# Mutating a minibinder against lysozyme

The target was lysozyme from *Phalera flavescens*.

Target sequence: MSLHSLTAALLFCWLMTAVRCSSEYAALWTDDDGDTGPLSAACMRCICETTTGVSVPAGGALFNISYTYWAYAFGISGSEQRDEYNACVSSPWCAARTVQHNMRLFLPECVRRSPQRAPCETALALHTFGAQAACLRELDVGVRTRLRTCLDRQVQQWLTTNVN

Starting binder: MKILEVFKAFEDQGLDYNPKFLAKLLKKIKEAKKGGKKFPDGTTVEEVKKSPEFKALKEKVESDDSDPELKKLLEEVEA

A model of the two together, with the target as the first chain:
Amino acid sequence: MSLHSLTAALLFCWLMTAVRCSSEYAALWTDDDGDTGPLSAACMRCICETTTGVSVPAGGALFNISYTYWAYAFGISGSEQRDEYNACVSSPWCAARTVQHNMRLFLPECVRRSPQRAPCETALALHTFGAQAACLRELDVGVRTRLRTCLDRQVQQWLTTNVN
Amino acid sequence: MKILEVFKAFEDQGLDYNPKFLAKLLKKIKEAKKGGKKFPDGTTVEEVKKSPEFKALKEKVESDDSDPELKKLLEEVEA
């Protein structure tokens, strides 16, 4: 095996170990707890892809969750808990759970206040702007378009799949 | 994606009031029922028919007299 072929094989292996935005993380959390999160797996995947891209390198963090976001989602106050925060947001399951906890707290009010906006768009606004600004603040049109395109792909893929 | 998650995904995108998409969903359930089969995710048609998600869809379709095709599809799914 040539040096160039070995280098290409190692790069390919590295790419295959990347952490992907996956509906499986949201679905696993939902299936295991008996208490479903407010966002569908399709919405969670598309928020992930819109905020961090379709994948990050191994050990990377999905969703770009800030400390304040994490602390609010879990009701944490007082002294900073940086080690706990870092451990959570570097885990795809814990990061997805953090997003779902945030949405459980804040999404219902914002959906009520913006009934014309699709709930997943409102969720991305909450994720992007935080609870205090998000209910009425509009996402950039490019961001909205990327989110809608991703969501359409998820639903259309299911609708075109053969019945078992 | 599991069939029950599709109901939630429709709601998340605001498609749960779109009769064209609801008809496609009901046709998929009817196809699975007609074949006596499960959906690819392992969920049975009986599980879907008993679900709160399907009950909510049924109430929306039954309360709206403007789309008789949806009502016919719902009847076929439930028969």

All structures and effects on binding were computed predictions, not measurements.

## Asparagine in place of Lys8, serine in place of Ala9

The binder's Lys8 hydrogen-bonded to the target's Gly37 backbone and lay against Leu39 and Ser40, while its Ala9 only grazed the target. By the model's reckoning, this variant bound more weakly than the starting design, which remained the reference. No reliable pose emerged. Asparagine may have been too short to replace lysine.

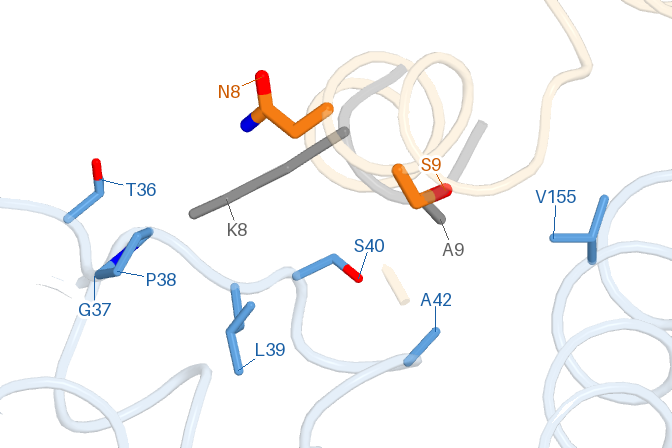
Asn8 and Ser9 overlaid on the earlier pose near target Gly37 and Ser40, with old side chains gray, new ones orange and target residues blue. In every panel, a dashed line is a polar contact in that particular model; only those that persist from model to model count as bonds in the text.

## Isoleucine in place of Glu5, glutamate in place of Pro40

The binder's Glu5 touched target Ser40 and hydrogen-bonded to the Ala41 backbone; its Pro40 rested on target Asn164. With both mutations adopted, predicted binding was looser. The pose was uncertain, but isoleucine's side chain cannot hydrogen-bond, a possible cost.

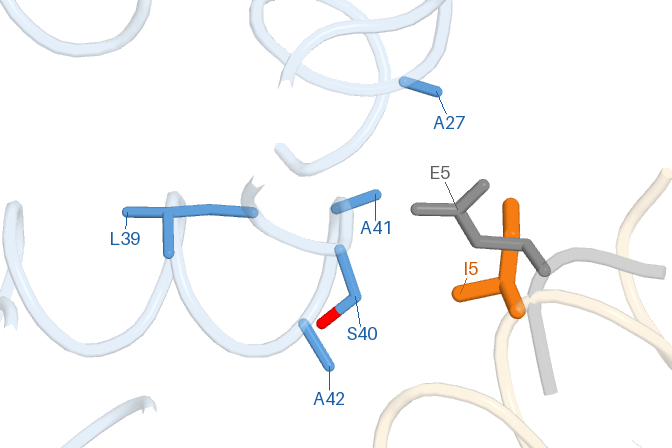
Isoleucine in place of Glu5, near target Ser40 and Ala41.

## Proline in place of Val6, lysine in place of Pro40

Val6, in the binder's first helix, leaned on target Trp158, and its Pro40 on target Asn164. Once these mutations were introduced, the modelled interaction weakened, with no dependable pose. Proline, lacking a backbone NH, may have disrupted the helix.

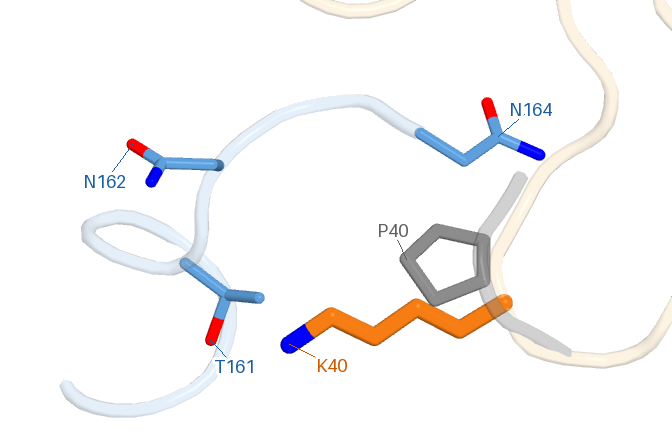
Lys40 overlaid on the earlier pose, near target Thr161, Asn162 and Asn164.

## Tyrosine in place of Asp16, leucine in place of Phe21, valine in place of Leu57

Phe21, in the binder's second helix, covered target Val155, Gln156 and Leu159. The binder's Asp16 and Leu57 had no lasting target contacts. Adding these mutations made predicted binding much tighter, and the variant became the reference.

Leu21 kept phenylalanine's partners and added target Asp152, Tyr16 settled against target Arg148, and Val57 stayed out of contact. Aromatic rings pair well with arginine, and flexible leucine may have fitted better, but neither effect was isolated.

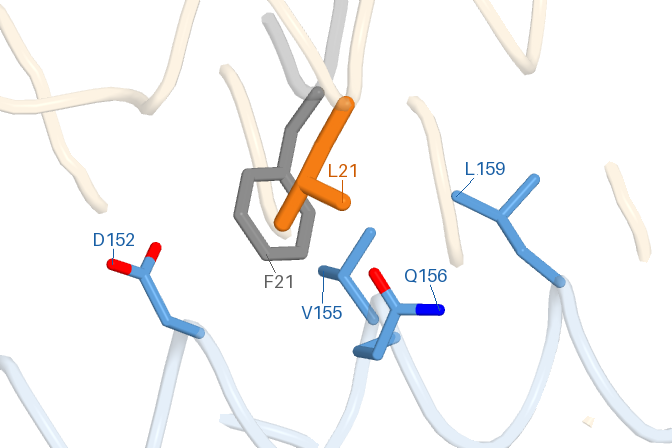
Leucine in place of Phe21 near target Asp152, Val155, Gln156 and Leu159, with the old binder overlaid on the new pose.

## Serine in place of Asp12, alanine in place of Pro40

Asp12, in the binder's first helix, hydrogen-bonded to target Ser40's side chain and backbone, touched Cys43 and shared a backbone hydrogen bond with Cys120. The binder's Pro40 now just brushed target Asn162. Relative to the reference, this variant probably bound far worse.

Ser12 kept only the Cys120 bond, and the binder's Glu5 and Lys8 lost their hydrogen bonds too. Ala40 remained peripheral. This suggested that aspartate's carboxylate anchored the helix.

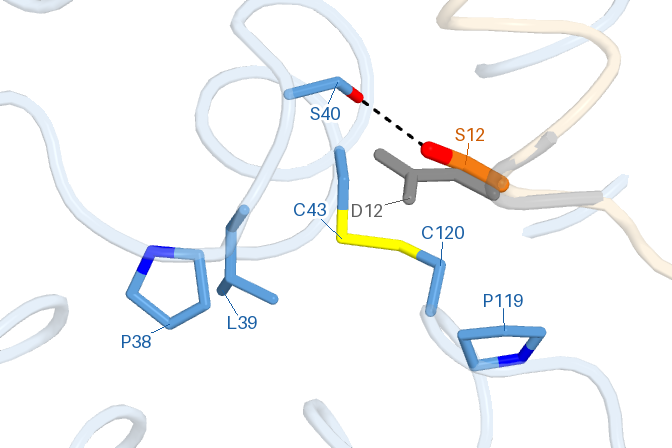
Serine in place of Asp12, near target Ser40, Cys43 and Cys120.

## Asparagine in place of Asp12, valine in place of Leu21

The binder's Asp12 held target Ser40, and its Leu21 spanned target Asp152 to Leu159. These mutations likely made it a much looser binder, and no convincing pose appeared. Asparagine lacks aspartate's charge and valine has less reach than leucine; either could have mattered.

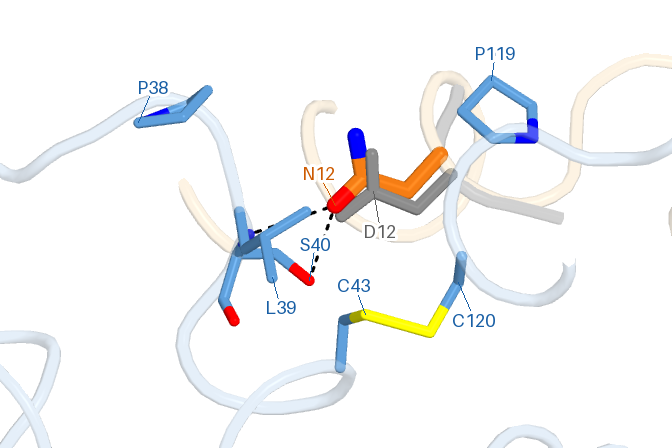
Asparagine in place of Asp12, near target Ser40 and Cys120.

## Phenylalanine in place of Glu11, serine in place of Glu31

The binder's Glu11 skimmed target Pro119, and its Glu31 had no stable contact. The model rated this variant far weaker than the reference. Contacts were essentially unchanged and did not explain the drop.

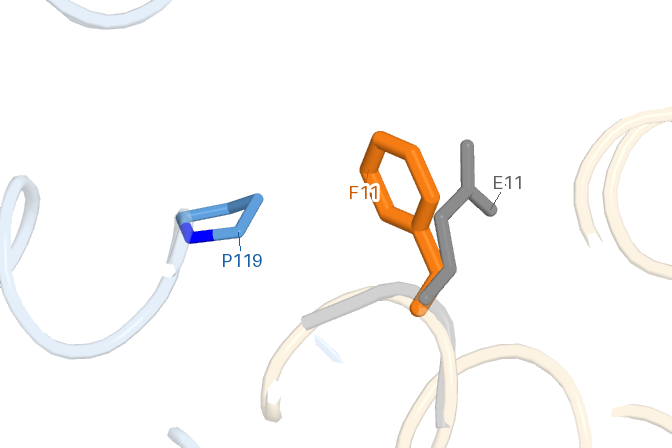
Phenylalanine in place of Glu11, beside target Pro119.

## Isoleucine in place of Phe10, lysine in place of Pro40

Phe10, in the binder's first helix, pressed on target Val155, while its loop residue Pro40 brushed target Asn162. With this pair adopted, the binder was predicted to bind more tightly and became the reference.

Ile10 made only light contact with Val155, while Lys40 hydrogen-bonded to the target's Thr161 backbone. That bond may have helped, although Lys40 had also appeared in the weaker Pro6 variant.

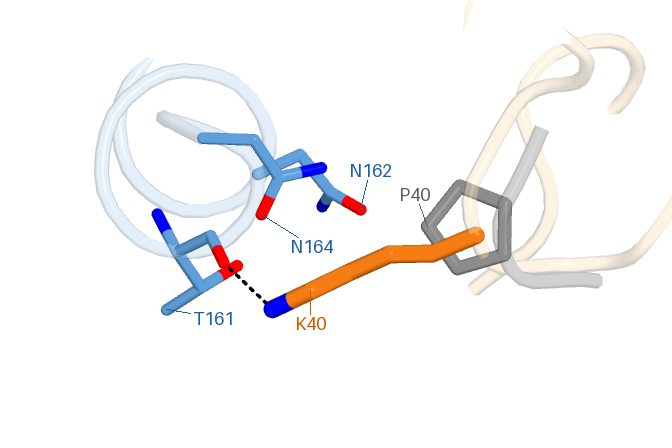
Lysine in place of Pro40, near target Thr161 and Asn162.

## Glycine in place of Ala9, lysine in place of Glu31

The binder's Ala9 grazed target Ser40, Ala42 and Val155; its Glu31 made no regular contact. Once both mutations were introduced, the computed interaction strengthened, giving a new reference.

Lys31 stayed off the interface. The binder's Ile10 now packed against target Val155 and its Phe39 against Trp158, although its Leu21 lost target Leu159. Removing alanine's methyl group may have let the helix settle closer.

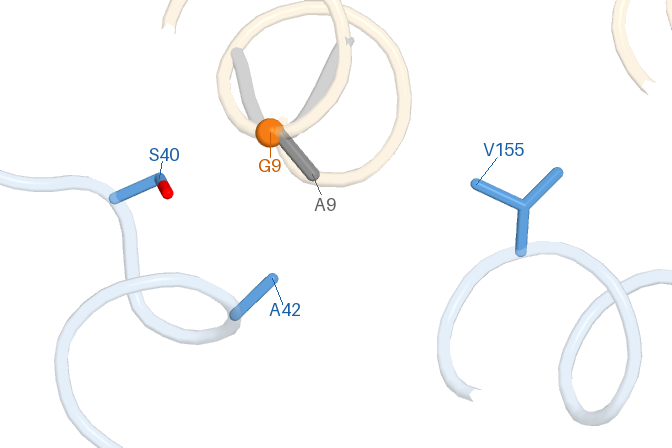
Glycine in place of Ala9, near target Ser40, Ala42 and Val155.

## Lysine in place of Glu11, tyrosine in place of Gly14

The binder's Glu11 and loop residue Gly14 both skimmed target Pro119, with Gly14 also near Ala118. Adding these mutations was expected to weaken binding greatly.

Tyr14 hydrogen-bonded to target Gln116 and touched Ala118, while Lys11 stayed marginal, so contacts did not explain the loss. The loop may have needed glycine's flexibility, or Glu11's charge may have mattered.

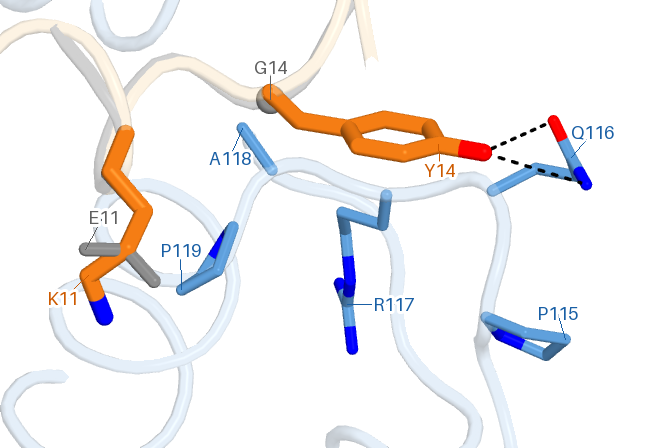
Tyr14 and Lys11, near target Gln116, Ala118 and Pro119.

## Serine in place of Asp12, leucine in place of Gln13

The binder's Asp12 gripped target Ser40, while its Gln13 touched target Leu151 and hydrogen-bonded to Asp152. Against the reference, this variant probably bound far worse. It had no trustworthy pose, perhaps because two neighboring polar anchors went at once.

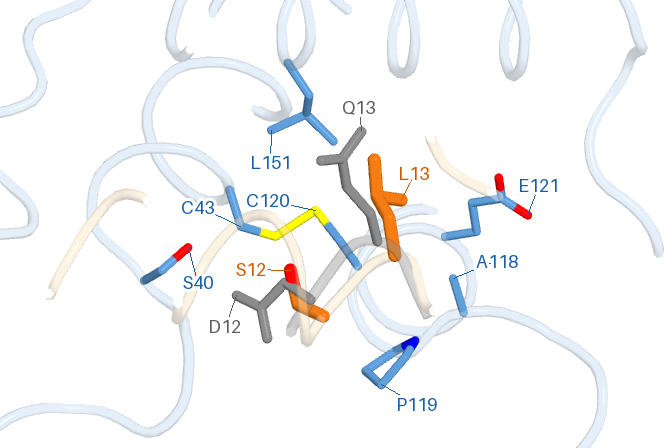
Ser12 and Leu13, near target Ser40, Cys120 and Leu151.

## Phenylalanine in place of Gly14 and Leu21, isoleucine in place of Leu25

The binder's Gly14 lay near target Pro119, its Leu21 on target Asp152, Val155 and Gln156, and its Leu25 on target Trp158 and Leu159. These mutations likely loosened binding greatly, leaving the pose unresolved. An aromatic at 14 again accompanied a loss, though undoing Leu21 or reshaping position 25 could also explain it.

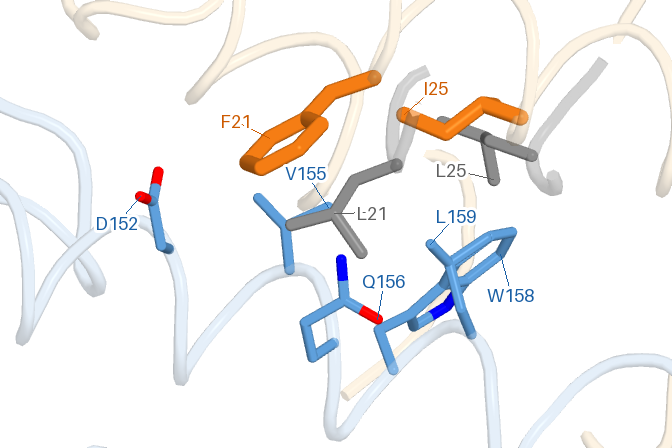
Phe21 and Ile25, near target Val155, Trp158 and Leu159.

## Proline in place of Leu21, glutamine in place of Leu25

These two binder leucines covered the target helix from Asp152 to Leu159. By the model's reckoning, the variant was a much weaker binder.

Pro21 lost target Asp152 and Val155, and Gln25 lost Trp158, as did the binder's Met1 and Ile3. A helix breaker and a polar side chain probably suited this largely hydrophobic patch poorly.

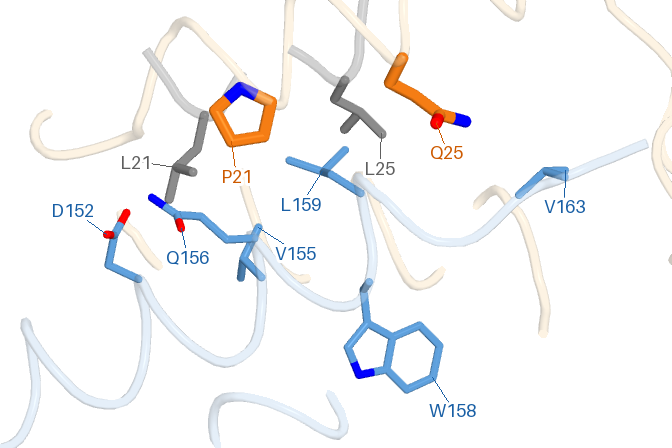
Pro21 and Gln25, near target Val155, Trp158 and Leu159.

## Asparagine in place of Gln13, arginine in place of Leu21

The binder's Gln13 hydrogen-bonded to target Asp152, which its Leu21 also touched. With these mutations adopted, modelled binding was far looser.

The shorter Asn13 kept target Leu151 but lost the hydrogen bond. Arg21 retained leucine's contacts and formed a salt bridge with Asp152, apparently too little to offset that loss or the cost of placing a charge beside target Val155.

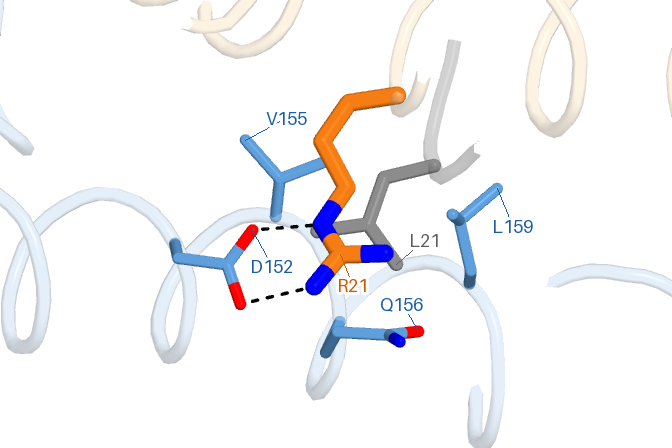
Arginine in place of Leu21, near target Asp152 and Val155.

## Tyrosine in place of Lys8 and Asp12, methionine in place of Lys28

The binder's Lys8 hydrogen-bonded to target Thr36 and Gly37, its Asp12 to target Ser40, and its Lys28 to the target's Asn162 backbone. Once the mutations were introduced, the predicted interaction weakened sharply. No credible pose remained, plausibly because three charged hydrogen-bonding side chains were replaced together.

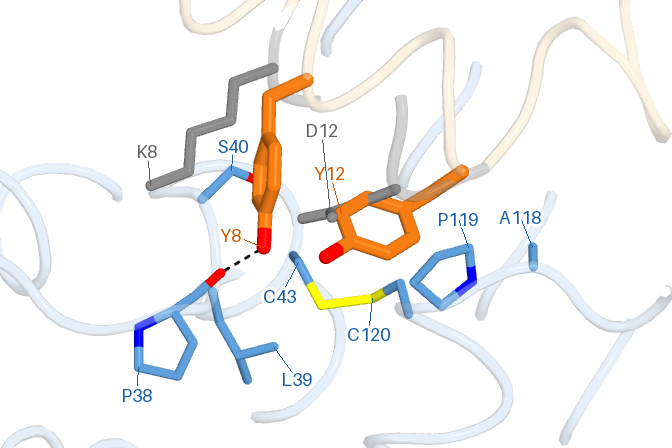
Tyr8 and Tyr12, near target Leu39, Ser40 and Cys120.

## What this target wants from a binder

The best design carried Gly9, Ile10, Tyr16, Leu21, Lys31, Lys40 and Val57. It was predicted to bind far better than the start, with a confidently modelled interface.

Final binder: MKILEVFKGIEDQGLYYNPKLLAKLLKKIKKAKKGGKKFKDGTTVEEVKKSPEFKAVKEKVESDDSDPELKKLLEEVEA

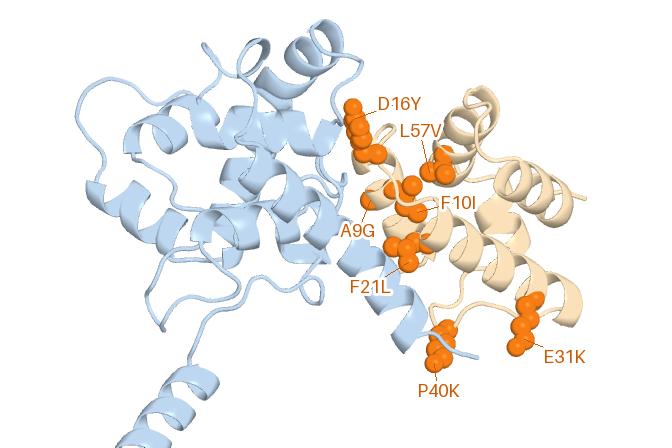
The final complex, with the target pale blue, the binder pale orange and mutated side chains as orange spheres.

Mutations always came in groups, so individual preferences are inferences. The predictions favored polar anchors along the binder's first helix: Glu5 for target Ala41, Lys8 for Thr36 and Gly37, Gln13 for Asp152, and especially Asp12 for Ser40. Every variant replacing Asp12 fared far worse.

They also favored aliphatic side chains at binder positions 3, 6, 10, 21 and 25 against the target helix bearing Val155, Trp158 and Leu159. Around that patch, the best design set Tyr16 against target Arg148 and Lys28 against the target's Asn162 backbone.

The predictions disfavored helical prolines, aromatics in place of Gly14, and replacing Glu11 or Leu21. A new hydrogen bond or salt bridge did not guarantee better predicted binding.